The starting design was a nanobody (VHH) directed against a DinB superfamily protein from Chloroflexota, and it sat with its CDR loops against a largely helical, acid-rich surface. All structures and binding effects described here were computed, not measured.

Target sequence: MNMKHHILAALREVFGQWEDLLDSLSEAQITAPLAPSEWSVKDVIAHLWIWQQRSLARSEAARLDREPVYPDWPVAGDPDGEGGADPVNDWIHATYQDASWASLRQEWRAGFIRLLNSAKQIPERDLLDGSRHAWLNGYSMADVLIGSYDHHKEHLDGLREWLREHRQEL

Starting design: EVQLVESGGRLVRTGGSLRLSCAASGSHAFVEKLGWFRQAPGKEREVVALIGRYISSTWHADFVKGRFTISRDNAKNTVYLQMNSLKPEDTAVYYCAAKLFFGPFDYWGQGTQVTVSS

Backbone model:
Amino acid sequence: MNMKHHILAALREVFGQWEDLLDSLSEAQITAPLAPSEWSVKDVIAHLWIWQQRSLARSEAARLDREPVYPDWPVAGDPDGEGGADPVNDWIHATYQDASWASLRQEWRAGFIRLLNSAKQIPERDLLDGSRHAWLNGYSMADVLIGSYDHHKEHLDGLREWLREHRQEL
Amino acid sequence: EVQLVESGGRLVRTGGSLRLSCAASGSHAFVEKLGWFRQAPGKEREVVALIGRYISSTWHADFVKGRFTISRDNAKNTVYLQMNSLKPEDTAVYYCAAKLFFGPFDYWGQGTQVTVSS
Repeated sequence: MNMKHHILAALREVFGQWEDLLDSLSEAQITAPLAPSEWSVKDVIAHLWIWQQRSLARSEAARLDREPVYPDWPVAGDPDGEGGADPVNDWIHATYQDASWASLRQEWRAGFIRLLNSAKQIPERDLLDGSRHAWLNGYSMADVLIGSYDHHKEHLDGLREWLREHRQEL
Repeated sequence: EVQLVESGGRLVRTGGSLRLSCAASGSHAFVEKLGWFRQAPGKEREVVALIGRYISSTWHADFVKGRFTISRDNAKNTVYLQMNSLKPEDTAVYYCAAKLFFGPFDYWGQGTQVTVSS
């Protein structure tokens, strides 16, 4: 089994774990703050969905052998630069706090599936080659996919721990 | 909420080594990162090293790379800073700090003094 298959399997696994967790929660639980954080599970899903659009843009660029076309967020600064994520995260929270849960979940799900389908079409040698795409500055597309996995896993593990501490709410 | 207590600061000679400890207690849920900061007299507080709570990632400031190493022991809820090749410039109060996902570093210990003599 090659490295590309392992990476895609890990992404499918974390996606499935998220789907199972979300199915286990009521909409009241989804929208309630994860105290002491002001953010809810809904806010976390909006955050994961929005940031993964950059991973998708990179995967499509790699698949088509082009430079990426990143989403045009109304946020000043470089999202990849030092401190650049904070304004993006604030914008996401303000923008999507009143969006319907059903709509956000559908967008996140569709985006994740699009990433998987896009990445599947990249040959393994290109996926693993850290010099293949100059616009990745020495990173490989595999590094991008692993980063997307880590991002989802990190929040999943944090949420699972929060839920264990607040077990009566499950 | 998370509570942090540092220990291990003391006087050491230039070139010496020291290990700082940060014991974490209380609720750890949704804590994204822990880290070490330092503040020398008359200077701004600066980040020294960070460690992810849920992922095995570490970050070290350039001024300590190769000399300091952050690590953790999850069984003991403790974060460490191994400080080697100490210089007089490393003299500071060292603080342990934590942040929740999407928040700033809001949780701080009281600090532990490290003094490096020539």

Residues are numbered sequentially along each chain, not by an antibody scheme. In the binder's CDR1, S27 hydrogen-bonded to target E165, A29 lay against E161 and W162, and F30 against L34 and G158. In CDR2, R53 formed a salt bridge with target E161, Y54 stretched along the helix from E154 to E161, and I55 met E154, which also lay close to the binder's like-charged E32. In CDR3, L100 rested on target P36 and S37, F101 on E154 and H155, and F102 among W39, V44, H47 and H155. Each mutant was made from, and compared with, the working design, meaning the best one up to that point.

## Mutant 1: R53L

R53L placed leucine in CDR2 where arginine had paired with target E161. The modelled interaction became far weaker, and the starting design was retained. The mutant could not be placed reliably on the target, probably because a short hydrocarbon side chain offers a carboxylate neither charge nor hydrogen bonds.

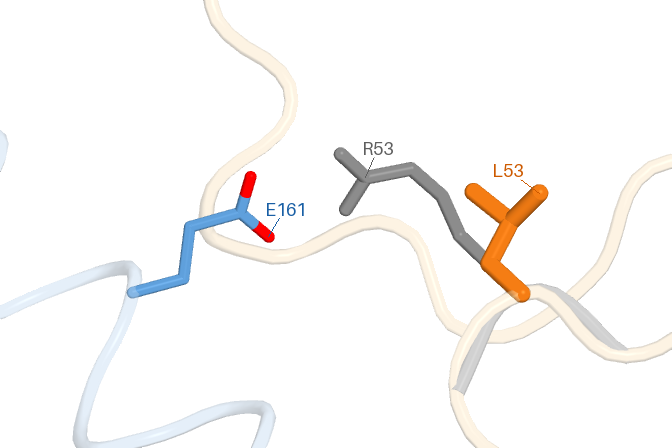
R53L is laid onto the earlier design's pose near target E161, with the old side chain in gray, the new one in orange and the target residue in blue. Dashes in these pictures mark polar contacts in a single prediction; a bond that most other predictions lack is treated as absent in the text.

## Mutant 2: G52R

G52R introduced arginine at a CDR2 glycine that had no consistent contact with the target. This strengthened the modelled interaction, and the mutant became the working design. R52 formed a salt bridge with target E154, and its positive charge may also have eased the repulsion between that glutamate and binder E32.

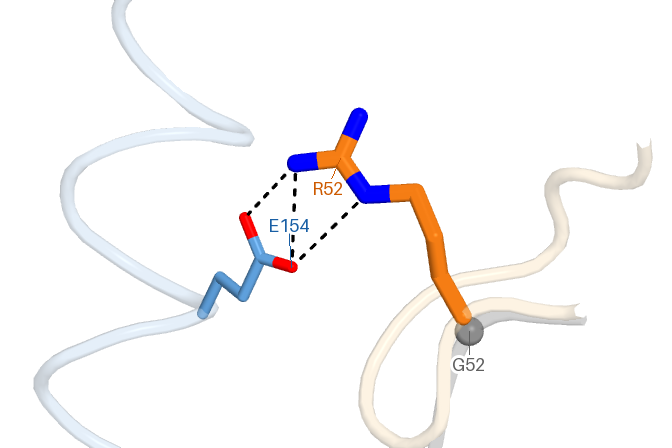
G52R is shown with target E154.

## Mutant 3: R53Y

R53Y exchanged the arginine that bridged to target E161 for tyrosine. The modelled interaction weakened, so R53 stayed. Y53 only grazed E161. Binder I55 lost target E154 and binder L100 lost S37, although binder F30 gained W162. The likely cost was the missing charge, which a hydroxyl group could not replace.

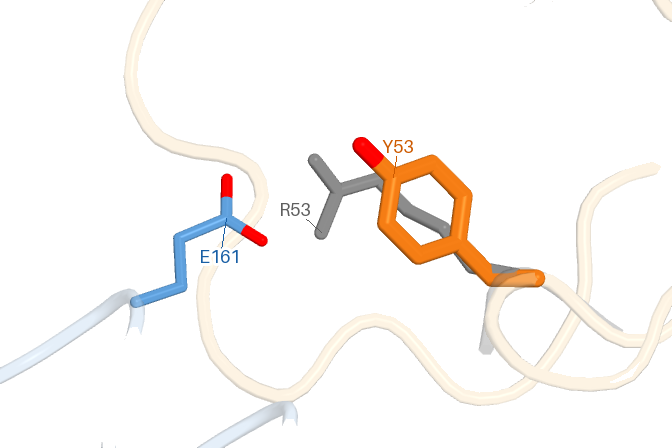
R53Y is shown beside target E161.

## Mutant 4: F102W

F102W enlarged the CDR3 ring that sat among target W39, V44, H47 and H155. The result was a weaker modelled interaction, and the mutation was dropped. W102 kept W39, V44 and H155 but traded H47 for N89. Binder F30 gained target W162, while binder L100 came away from P36 and S37, suggesting that the bulkier ring had shifted CDR3.

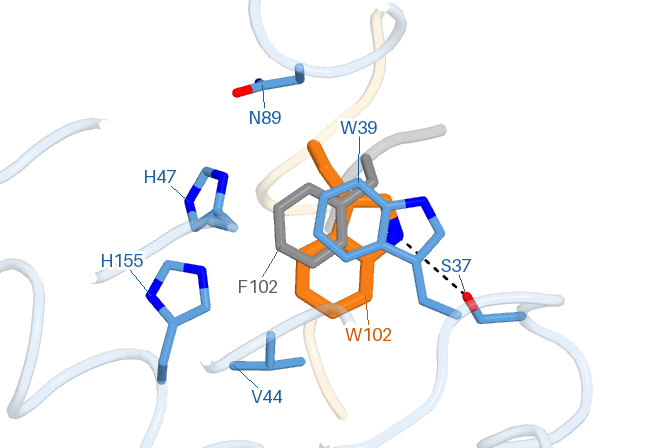
F102W is shown with target S37, W39, V44, H47, N89 and H155.

## Mutant 5: F102R

F102R put arginine in place of the same phenylalanine, amid target W39, V44, H47 and H155. The modelled interaction was much weaker, and F102 was kept. No dependable binding pose emerged. Burying a charge among these largely aromatic and aliphatic neighbours was presumably costly, and together with the tryptophan result this pointed to a site suited to a nonpolar ring of moderate size.

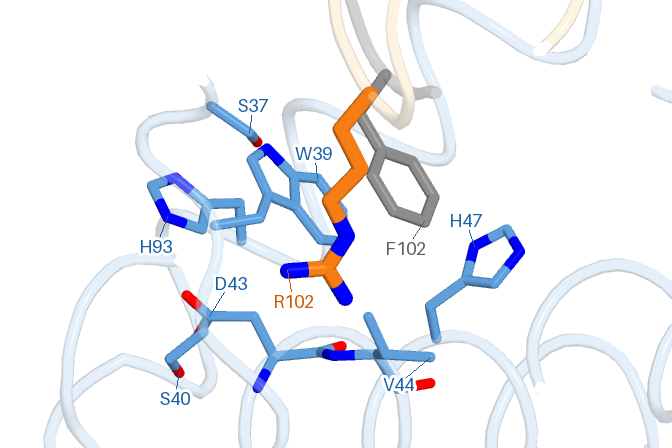
F102R is laid onto the earlier design's pose, with target S37, W39, S40, D43, V44, H47 and H93.

## Mutant 6: R52Q

R52Q substituted glutamine for the CDR2 arginine paired with target E154. It weakened the modelled interaction and was not carried forward. Q52 made only marginal contact with E154, and binder I55 and L100 lost their contacts with target E154 and S37, respectively. A neutral polar side chain thus seemed insufficient, implying that arginine contributed through its charge and reach.

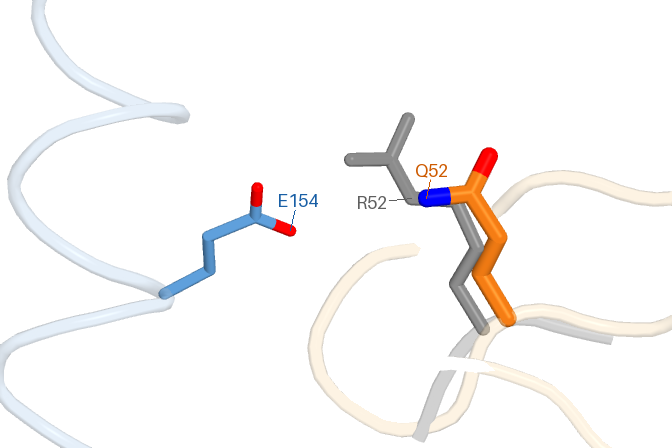
R52Q is shown with target E154.

## Mutant 7: P104R

P104R changed a CDR3 proline with no persistent target contact to arginine. The modelled interaction grew stronger, and R104 joined R52 in the working design. The new side chain lay against target D86 and formed salt bridges with D86 and D90, while binder K99 also paired with D86. These aspartates sit about one helical turn apart, which probably let a single long, positive side chain engage both.

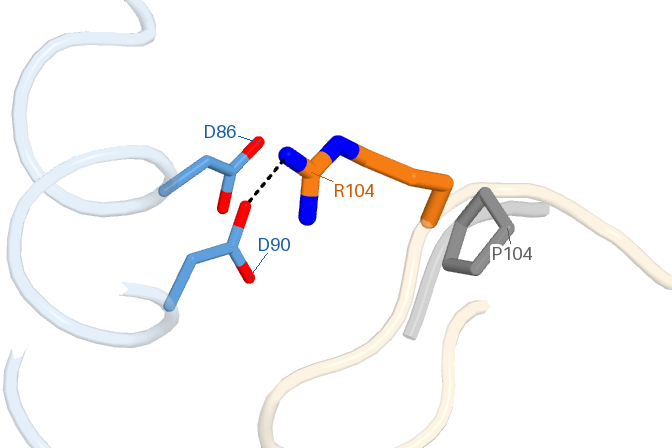
P104R is shown with target D86 and D90.

## Mutant 8: R53G

R53G removed the CDR2 side chain that had formed a salt bridge with target E161. A far weaker modelled interaction followed, leaving the working design unchanged. As with leucine, the mutant's position on the target was uncertain. Leucine, tyrosine and glycine all lacked the charge to pair with E161, the likeliest shared cause, and glycine may also have loosened the loop.

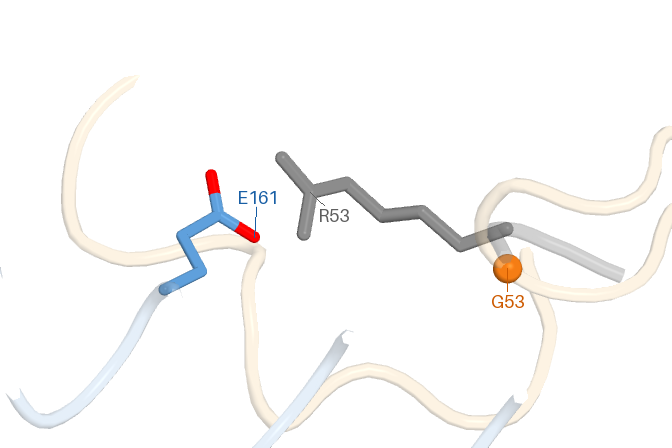
R53G is laid onto the earlier design's pose beside target E161.

## Mutant 9: Y54N

Y54N put asparagine in place of the CDR2 tyrosine that covered target E154, D157 and G158 and hydrogen-bonded to E161. The modelled interaction weakened sharply, and Y54 was retained. N54 merely brushed E154, and a new contact between binder F30 and target W162 did not compensate. Glycine leaves a flat patch on a helix, and asparagine was probably too small to cover the one at G158 or to reach E161.

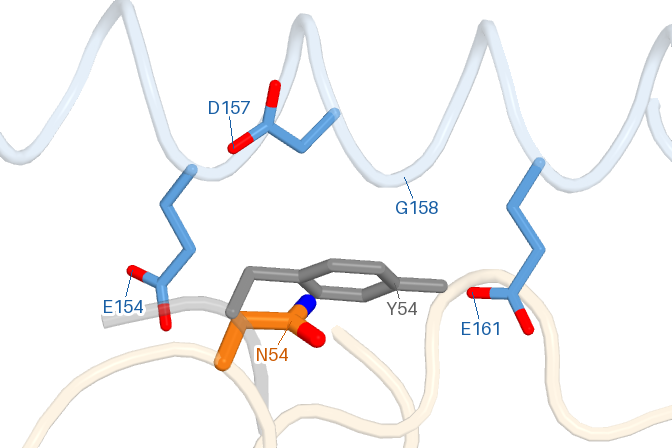
Y54N is shown with target E154, D157, G158 and E161.

## Mutant 10: R104S

R104S replaced the CDR3 arginine that engaged target D86 and D90 with serine. The modelled interaction came out weaker, so R104 remained. S104 had no lasting target contact, and the bridge from binder K99 to D86 disappeared. This suggested that the benefit of P104R had come from the arginine itself more than from removing proline.

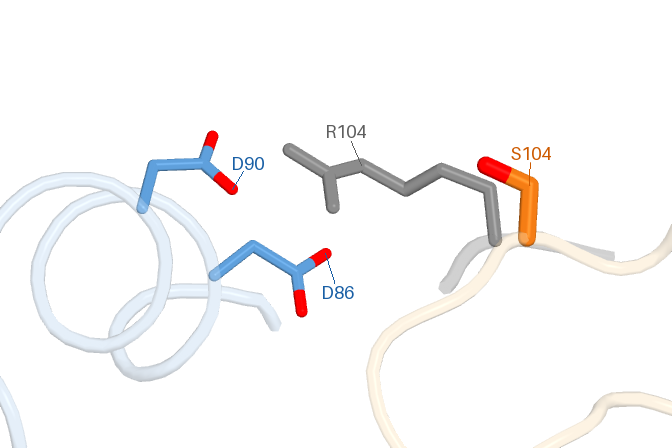
R104S is shown with target D86 and D90.

## Mutant 11: F101W

F101W widened the CDR3 ring resting on target E154 and H155. This mutant had a weaker modelled interaction and was set aside. W101 kept H155 but exchanged E154 for G158, and binder F30 gained target W162. The larger ring may have fitted the helix less well, though the contacts gave no clear explanation.

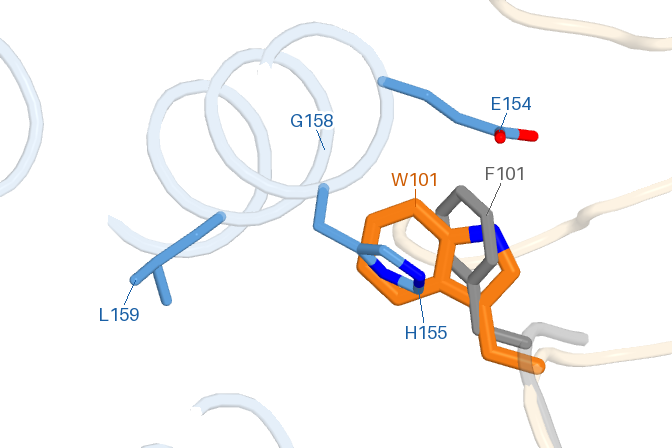
F101W is shown with target E154, H155, G158 and L159.

## Mutant 12: Y107G

Y107G removed a CDR3 tyrosine ring that only skimmed target P36. The modelled interaction became weaker, and the tyrosine was kept. G107 made no regular contact with the target. So small a change in contacts hardly explained the result, but tyrosine may have supported the shape of CDR3, which glycine would make more flexible.

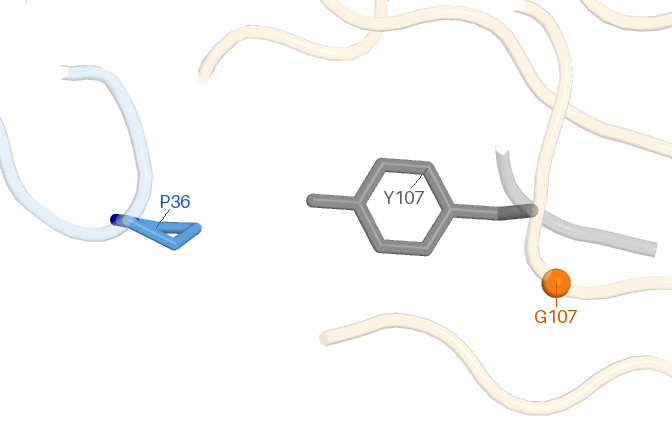
Y107G is shown near target P36.

## Mutant 13: F30L

F30L substituted leucine for the CDR1 phenylalanine, which by then touched target L34, S37, V44 and G158. The modelled interaction strengthened, and L30 entered the working design alongside R52 and R104. Leucine kept L34 and G158, gave up S37 and V44, and gained W162, while binder K99 lost its bridge to target D86. The smaller, branched side chain may have fitted more comfortably. Contact with W162 was unlikely to be the whole reason, since F30 had also reached it in several mutants predicted to bind more weakly.

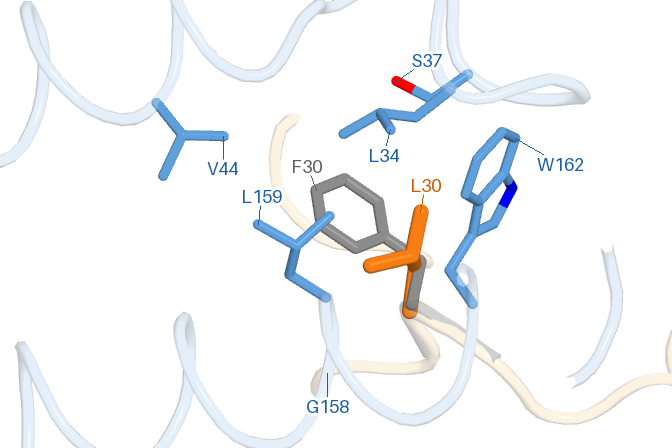
F30L is shown with target L34, S37, V44, G158, L159 and W162.

## Mutant 14: S27M

S27M placed methionine in CDR1 where serine had hydrogen-bonded to target E165. The modelled interaction was essentially unchanged, and the mutation was not adopted. M27 found no stable partner, binder L30 traded target G158 for S37, and binder K99 regained its bridge to D86. Either the serine's hydrogen bond mattered little or these shifts offset its loss.

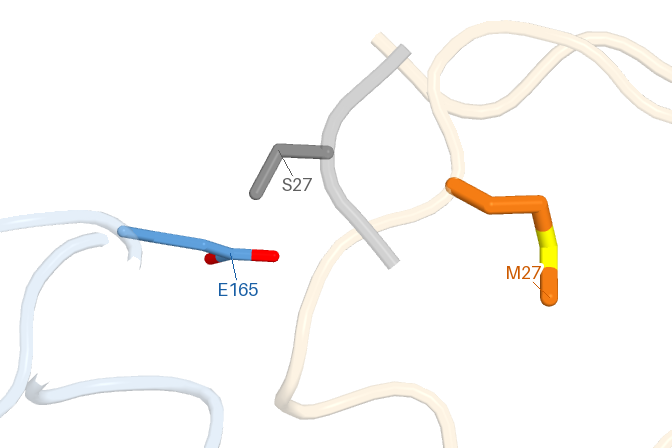
S27M is shown with target E165.

## Mutant 15: W59K

W59K introduced lysine at a CDR2 tryptophan that had no sustained target contact. The strength of the modelled interaction stayed about level, and the working design kept W59. K59 formed a salt bridge with target E82, and binder L100 gained contact with target S37. The new charge pair may have been too exposed to water to add much.

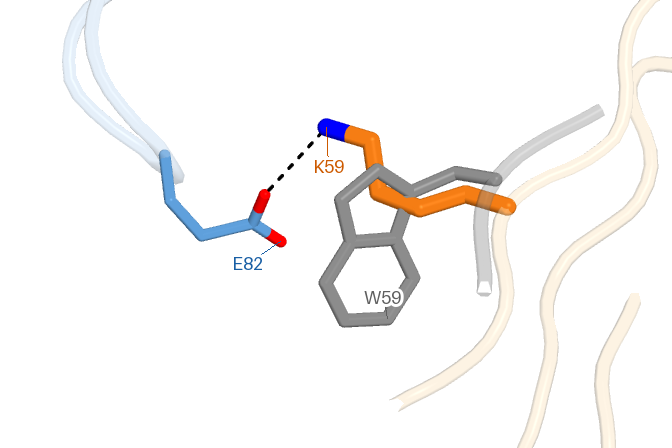
W59K is shown with target E82.

## The final design and the target's preferences

The best design overall was mutant 13, which carried F30L, G52R and P104R. Its modelled interaction was far stronger than that of the starting design, and its interface was predicted with confidence.

Final design: EVQLVESGGRLVRTGGSLRLSCAASGSHALVEKLGWFRQAPGKEREVVALIRRYISSTWHADFVKGRFTISRDNAKNTVYLQMNSLKPEDTAVYYCAAKLFFGRFDYWGQGTQVTVSS

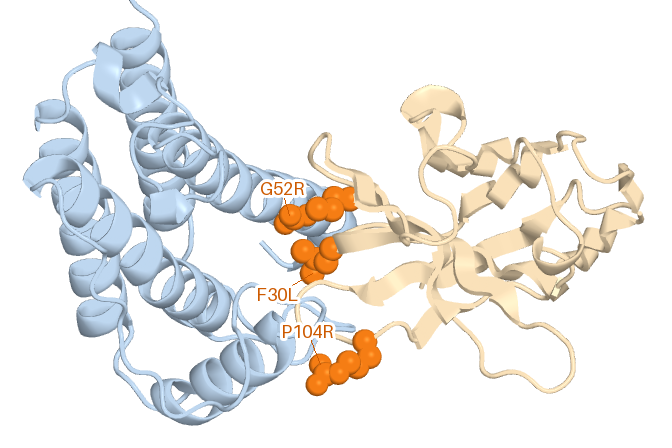
The whole final complex is shown with the target in pale blue, the binder in pale orange and the side chains that differ from the start as orange spheres.

The predictions favored a binder that met the target's acidic helices with long, positive side chains: R52 for target E154, R53 for E161, and R104 for D86 and D90. They also favored closely fitted aromatic and nonpolar residues, with binder Y54 across the helix at G158, F101 against E154 and H155, F102 among W39, V44, H47 and H155, and L30 beside L34 and W162. Binder Y107 was preferred over glycine despite its slight contact, whereas positions 27 and 59 tolerated the mutations tried, and an added salt bridge did not always help. The changes to avoid, by these predictions, were neutral residues at binder positions 52, 53 or 104, a small side chain at 54, tryptophan at 101 or 102, and a positive charge at 102.